Side-chain recognition between a minibinder and a STAS domain protein

The target is a STAS domain-containing protein from Micrococcales, and the sequence used here may represent only one of its domains.

Target sequence: MGLIEQAEATGGIDVVSSGGRTCVRMWGEVDGGLRDQASASMALALATTDPVVVDATDVRFIDSSGLAFILQLHLAAAESGQAVTLRDPNRAVLELLEMIGMGEAIVLEHVAPADRPAAS

The binder is a helical miniprotein of 71 residues.

Starting binder sequence: PSFAERLRELVRRRAEQIQAALEAKDLERAAEVVELFAGELEARGLAGPARLVRDVYGSLPDFNDFLRRRR

Predicted structure:
Amino acid sequence: MGLIEQAEATGGIDVVSSGGRTCVRMWGEVDGGLRDQASASMALALATTDPVVVDATDVRFIDSSGLAFILQLHLAAAESGQAVTLRDPNRAVLELLEMIGMGEAIVLEHVAPADRPAAS
Amino acid sequence: PSFAERLRELVRRRAEQIQAALEAKDLERAAEVVELFAGELEARGLAGPARLVRDVYGSLPDFNDFLRRRR
Repeated sequence: MGLIEQAEATGGIDVVSSGGRTCVRMWGEVDGGLRDQASASMALALATTDPVVVDATDVRFIDSSGLAFILQLHLAAAESGQAVTLRDPNRAVLELLEMIGMGEAIVLEHVAPADRPAAS
Repeated sequence: PSFAERLRELVRRRAEQIQAALEAKDLERAAEVVELFAGELEARGLAGPARLVRDVYGSLPDFNDFLRRRR
């Protein structure tokens, strides 16, 4: 019998509320295995009217299920006038969103240029 | 404009059209634009992105029906 390598879920989705913003954090491998976390996070994010930040800083992989979650969140939030921005400094998610036409629909929350000389 | 800039503009326009149709609750129109968009990606040799477009947007009718039922 061949080796069955069972990868534990190595990613996650959760929600953190802070300062009148809802942060939907995603990390690791974001796929259909996170369906329950995605559904719970969607419900929490949509339970308020606060602006939403999708934080994909620590995402290593994302597939169509993960992208569908982001799109569903964006569309539901847009229906209520709730803003959605994307924090993705590594561009792991942005490039895929751009391929499916969502790169500009979700406003980027860019970090200011990091080339800051030492003060003194 | 570069090839990448023209492609970004095309995909931006399609995303606006899909979003507008979904905001109007016009799921048939949204599906039409999705297929047009996926076809345009396929024509450019972007079969992977086209599959993503269909897979991602294809799950939306069930979600929108769920939201509609809650109203």

The site spans two helical stretches of the target and an adjoining loop. One stretch presents S64, S65, L67, A68, L71, Q72 and L75. The other presents L96, M99 and I100 and leads into the loop bearing G101, M102 and E104. The starting binder lays its third helix across this largely nonpolar surface, with its first helix beside the loop.

None of these binders has been made or assayed; structures and outcomes alike are computed. Each mutant is built from, and compared with, the best design so far, called the template.

Mutant 1. The predicted binding outcome for Q19L, relative to the starting template, is a large gain. Q19, in the binder's first helix, rests against target L75, whereas the leucine settles against target M102. A hydrocarbon side chain probably suits these nonpolar neighbours better than an amide, which is costly to strip of water. Q19L is carried forward.

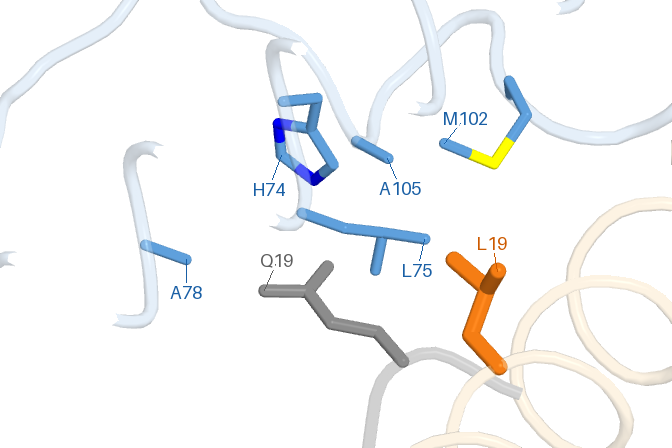
Q19L among target H74, L75, A78, M102 and A105, with the old side chain in gray, the new one in orange and target residues in blue. In every panel, a dashed line is a polar contact in that particular model; the text goes by what most predictions agree on, which may be fewer bonds.

Mutant 2. V56S is evaluated for its effect on binding, and the prediction is strongly unfavorable. Binder V56, in the third helix, nestles among target S64, L67, A68, L71 and I100. With serine there, no reliable binding pose emerges. The likely cause is that a small hydroxyl-bearing side chain neither fills this space nor matches its mostly nonpolar lining. Valine stays.

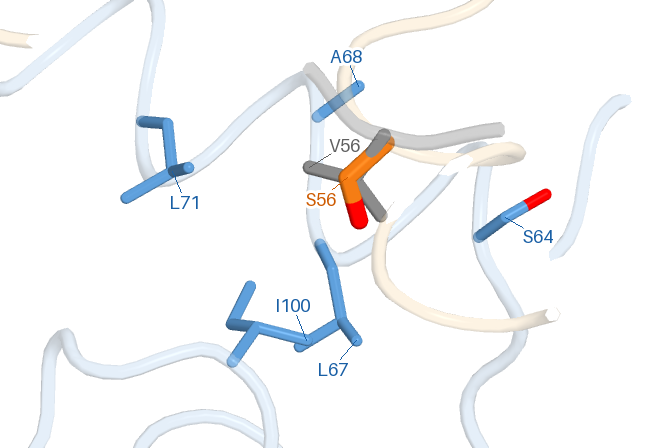
V56S overlaid on the template pose, with target S64, L67, A68, L71 and I100.

Mutant 3. With S59Q, predicted affinity goes up. S59, in the binder's third helix, only grazes target A68 and Q72. Glutamine hydrogen-bonds to target S64 and S65 and also lies against S65. Its extra length appears to bring a polar group within reach of partners that serine misses. S59Q joins the template.

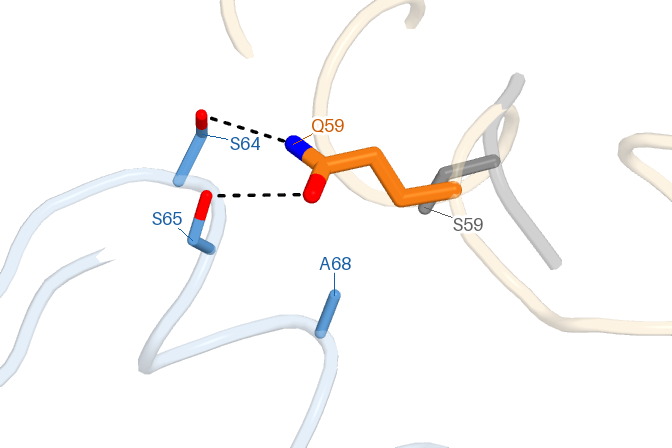
S59Q with target S64, S65 and A68.

Mutant 4. Modelling suggests that, upon R12E/A15G, the binder gains affinity. Both changes lie in the first helix. R12 forms a salt bridge with target E104, and glutamate stays in contact but sets like charges side by side. A15 rests on target G101, which glycine hardly reaches. Elsewhere, binder L60 picks up target L75 as binder L19 and E23 release it, and binder L52 leaves target M99. These contacts do not readily explain the gain, and neither change can be credited alone. Both are carried forward.

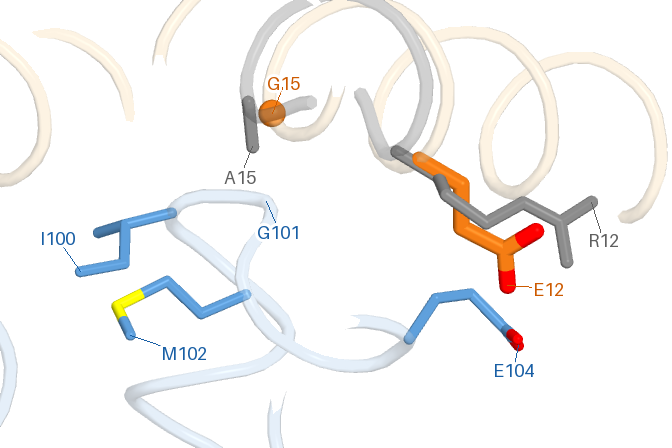
R12E/A15G with target I100, G101, M102 and E104.

Mutant 5. For Y57R, the computed binding outcome against the template is a large loss. Y57, in the binder's third helix, lies against target L71 and hydrogen-bonds to the backbone of target I100. Arginine finds no lasting contact and the pose shifts, parting binder E12 from target E104 and breaking the bond from binder Q59 to target S64. A flexible, charged chain seems a poor substitute for a ring that both packs and positions a hydrogen-bond donor. Tyrosine is retained.

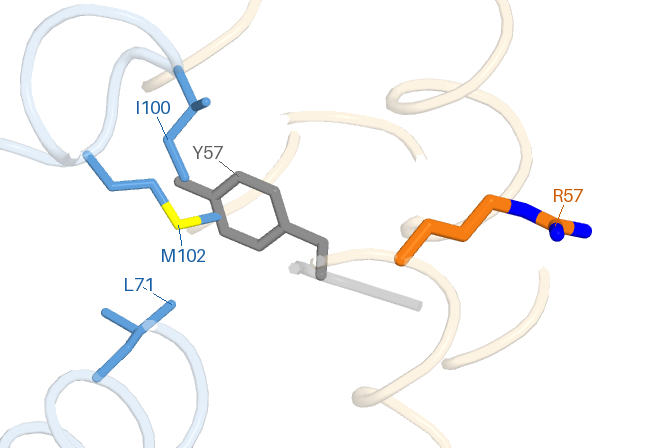
Y57R with target L71, I100 and M102.

Mutant 6. E5R/L19Q/Y57F/Q59S is assessed for binding, and the predicted effect is unfavorable. Position 5, in the first helix, makes no lasting target contact in either form. Q19 keeps leucine's contact with target M102 and adds A105. F57 meets target I100 and M102 in place of L71 and lacks the hydroxyl for the backbone bond, while S59 gives up the bonds to target S64 and S65. Among other adjustments, binder L60 moves from target L75 to A68. Undoing two earlier gains may be enough to explain the loss, so the cost of Y57F itself is unknown. The template stands.

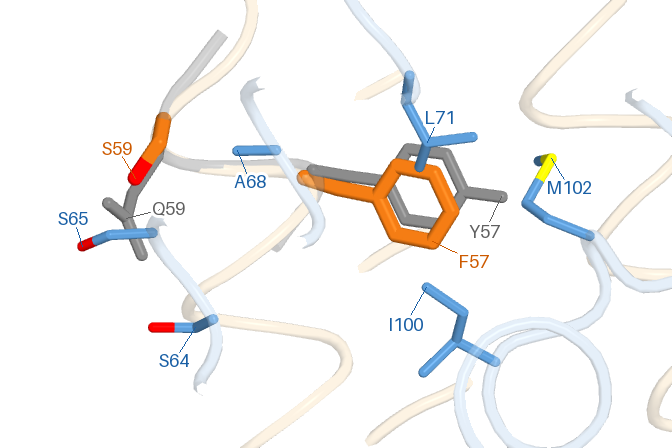
Y57F/Q59S with target S64, S65, A68, L71, I100 and M102.

Mutant 7. With V56S/Y57L, expected affinity falls steeply. In the template, these third-helix neighbours cover target S64, L67, A68, L71 and I100, but the mutant cannot be placed with confidence. V56S is already damaging alone, so the part played by leucine, which cannot form tyrosine's hydrogen bond, is unresolved. Neither change is kept.

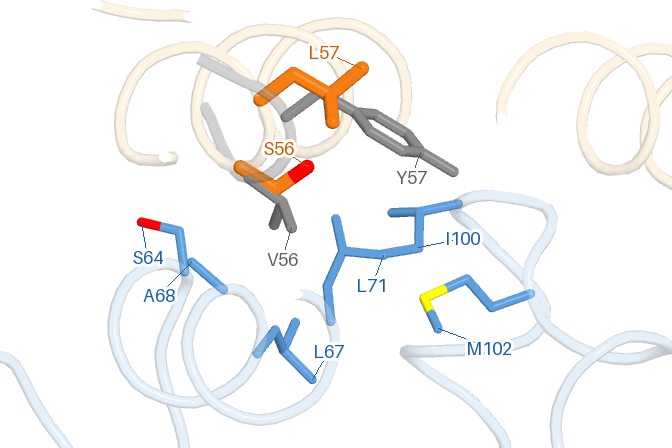
V56S/Y57L overlaid on the template pose, with target S64, L67, A68, L71, I100 and M102.

Mutant 8. Modelling indicates that, upon E23P, the binder loses much of its affinity. E23, late in the first helix, only brushes target H74 and L75, and proline makes no lasting contact. The pose shifts, however: binder K25 loses its salt bridge to target E79, and binder Q59 and L60 come away from target A68 and L75, respectively. Proline lacks a backbone amide hydrogen and may distort the helix end that positions K25. The template keeps E23.

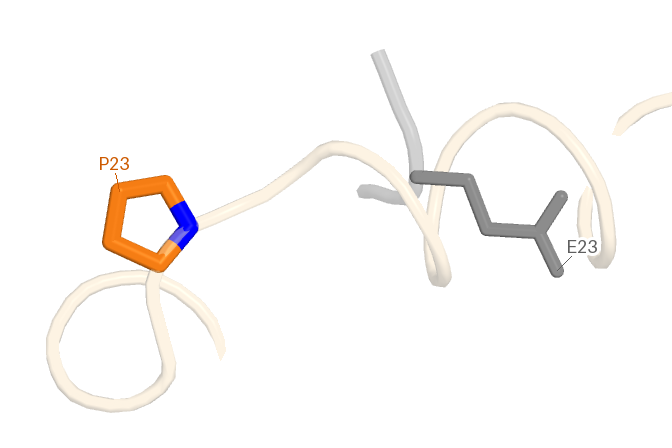
E23P, with the earlier binder overlaid on the mutant's pose and no target residue near enough to be drawn.

Mutant 9. The predicted binding outcome for L52M, set against the template, is a wash. L52, in the third helix, touches target S64, L67 and I100, and methionine preserves the contacts with L67 and I100. The position apparently accepts another nonpolar chain of similar volume. With no clear advantage to the change, leucine stays.

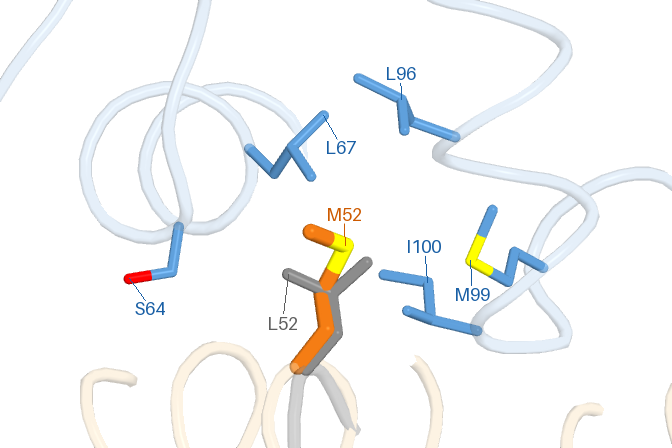
L52M with target S64, L67, L96, M99 and I100.

Mutant 10. F37Y/L60A is evaluated for binding, and the computed verdict is unfavorable. F37, in the binder's second helix, leans on target I100, whereas tyrosine hydrogen-bonds to the backbone of target M99. L60, in the loop after the third helix, spans target L71, Q72 and L75, but alanine scarcely reaches L71. Binder P61 also loses target Q72. The lost packing plausibly outweighs the new bond, though the two changes cannot be separated. Both are set aside.

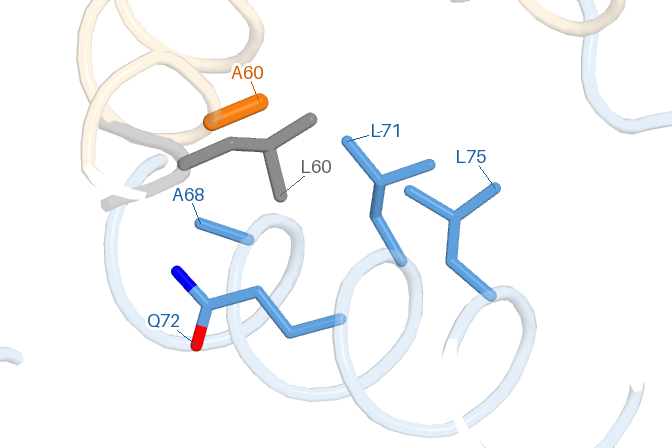
L60A with target A68, L71, Q72 and L75.

Mutant 11. With E12Y/F37W/L60S/P61H, predicted affinity drops sharply. In the template, E12 adjoins target E104, F37 meets target I100, L60 covers the patch around target L71, and P61 opens the fourth helix against target Q72. The mutant has no dependable pose from which to read new contacts. Crowding by tryptophan and lost nonpolar surface at position 60 are both possible causes. The template is unchanged.

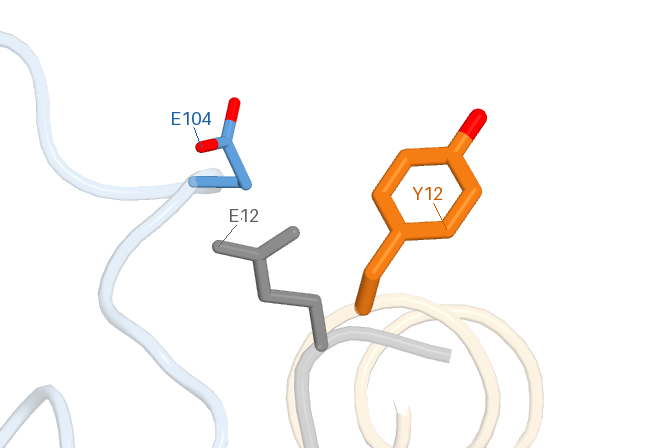
E12Y overlaid on the template pose, beside target E104.

Mutant 12. Modelling suggests that D55H costs the binder a great deal of affinity. D55, in the third helix, makes only glancing contact with target S64, yet the histidine mutant yields no convincing complex. So slight a contact does not explain so large an effect. Aspartate is retained.

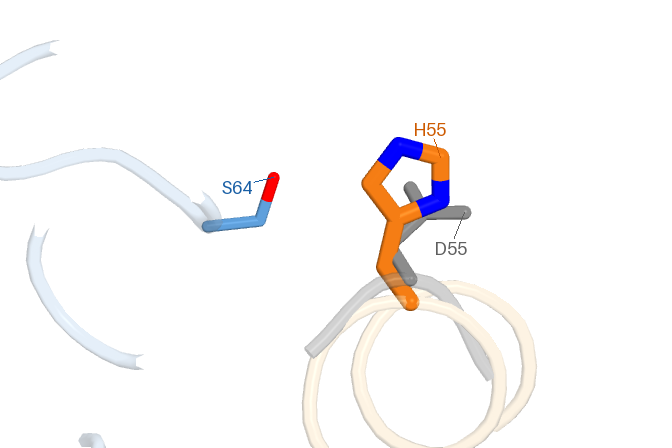
D55H overlaid on the template pose, beside target S64.

Mutant 13. For V11I/E12R/E16R/D65E, the modelled binding outcome relative to the template is a gain. In the first helix, V11 merely skims target E98, M99 and G101, while the larger isoleucine sits against M99. R12 restores the salt bridge to target E104, and R16, replacing a glutamate that grazes target G101, also pairs with E104. Position 65, in the fourth helix, has no lasting target contact before or after. Exchanging acids for bases near E104 is an attractive explanation, although no change is isolated. All four enter the template.

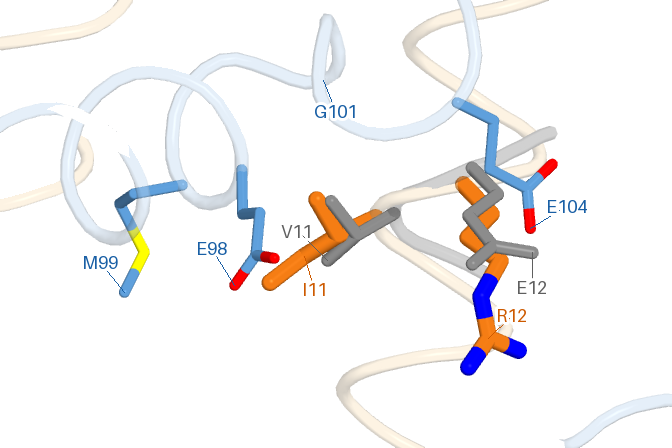
V11I/E12R with target E98, M99, G101 and E104.

Mutant 14. R16K/K25H/V56W/L60W is assessed for binding, and the prediction is strongly unfavorable. Template residues R16 and K25 form salt bridges with target E104 and E79, respectively, while V56 and L60 lie along the target helix running from S64 to L75. The mutant has no trustworthy pose. The tryptophans may be too bulky, and histidine, mostly uncharged at neutral pH, is a poor partner for E79. None of the changes is kept.

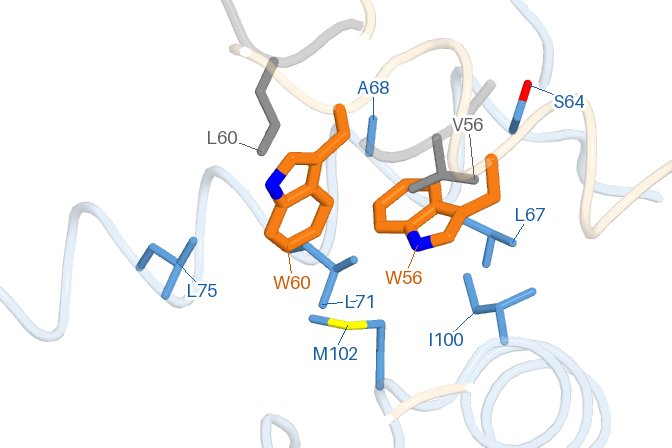
V56W/L60W with target S64, L67, A68, L71, L75, I100 and M102.

Mutant 15. With G15T/P49W, computed affinity is far lower. Binder G15 lies just within reach of target G101, and P49, in the third helix, rests on target M99. The mutant's placement is uncertain. Both changes add bulk where the proteins approach each other, so either might hold them apart. The template stands.

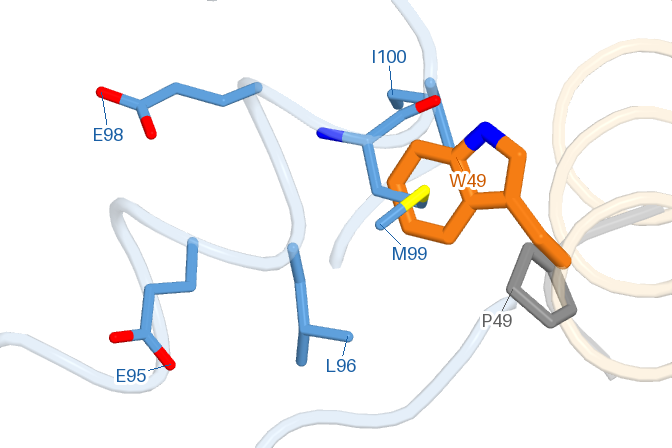
P49W overlaid on the template pose, with target E95, L96, E98, M99 and I100.

Mutant 16. Modelling indicates that, upon R16P/L52K/D55L/L60F, the binder suffers a large loss of affinity. In the template, R16 pairs with target E104, L52 contacts target S64, L67 and I100, D55 brushes S64, and L60 covers target L71, Q72 and L75. No reliable arrangement is found for the mutant. A proline within a helix and a charge facing a nonpolar patch are both likely liabilities, but their shares cannot be assigned. The changes are discarded.

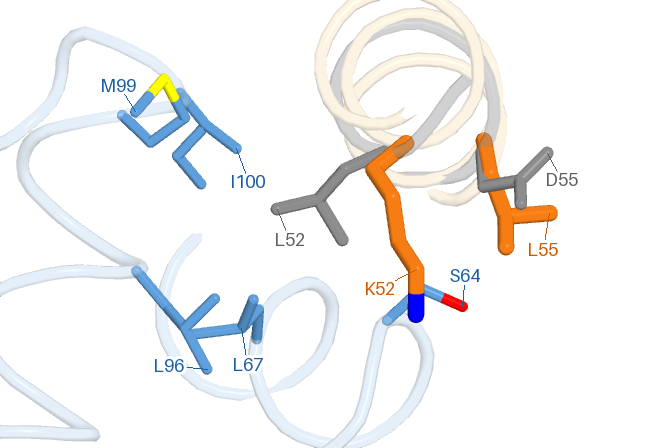
L52K/D55L overlaid on the template pose, with target S64, L67, L96, M99 and I100.

Mutant 17. The predicted binding outcome for L19E, compared with the template, is a large loss. In this template, binder L19 sits loosely among target L71, L75, G101, M102 and A105, and with glutamate no pose is well defined. Even a loose fit in such nonpolar surroundings probably penalizes a charge, in keeping with leucine's advantage over glutamine. Leucine stays.

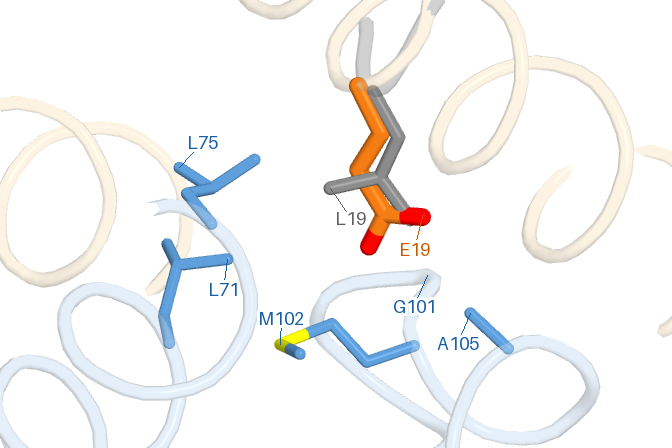
L19E overlaid on the template pose, with target L71, L75, G101, M102 and A105.

Mutant 18. Q59N is evaluated for binding, and the expected effect is unfavorable. Binder Q59 hydrogen-bonds to target S64 and S65 and lies against S65 and A68, whereas asparagine keeps only the bond to S64. Binder R12 also loses its salt bridge to target E104, and binder L60 its contact with target L75. The same amide on a chain one methylene shorter seems to lack the necessary reach, as serine does. Glutamine is retained.

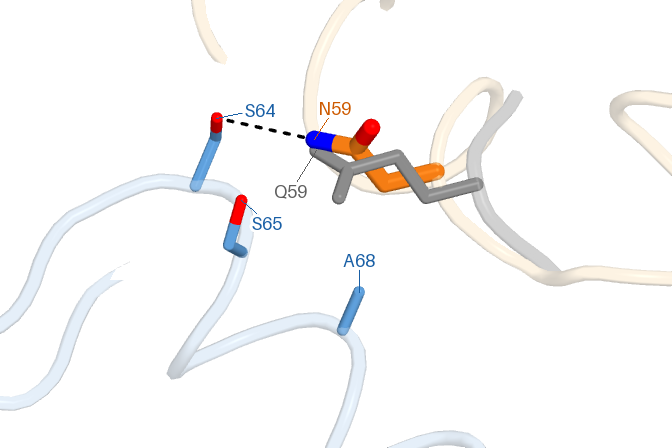
Q59N with target S64, S65 and A68.

The best design overall is mutant 13, which differs from the start by V11I/A15G/E16R/Q19L/S59Q/D65E. It is predicted to bind far better than the starting binder, and its interface is modelled with confidence.

Final binder sequence: PSFAERLRELIRRRGRQILAALEAKDLERAAEVVELFAGELEARGLAGPARLVRDVYGQLPDFNEFLRRRR

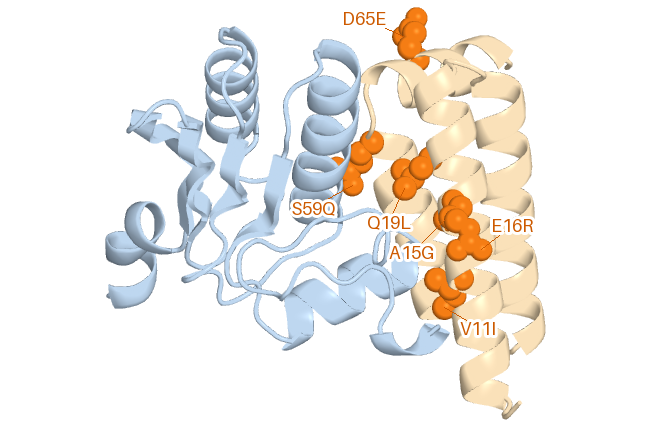
The whole final complex, with the target in pale blue, the binder in pale orange and the side chains that differ from the start as orange spheres.

The predictions favor a binder that covers target L67, L71, L75, M99 and I100 with well-fitted nonpolar side chains. The third helix and the following loop carry this core, with a compact valine at binder position 56, leucine or methionine at 52, leucine at 60, and a tyrosine at 57 that both packs and bonds to the target's I100 backbone. Position 19 favors leucine over an amide or an acid. Binder I11, L22, F37, P49, V53 and P61 extend the packing, and G15 lies near target G101, though none of these is varied alone.

At the rim, the predictions favor glutamine at binder position 59, long enough to reach target S64 and S65. The best design also sets R12 and R16 against target E104 and K25 against target E79, although the separate worth of these salt bridges is unproven. Changes to avoid, on the modelled evidence, are serine at 56, arginine at 57, glutamate at 19, shorter polar chains at 59, proline at 23 and histidine at 55. Large aromatics at 49, 56 and 60, and tryptophan at 37, also warrant caution, though they fare poorly only as parts of combined changes.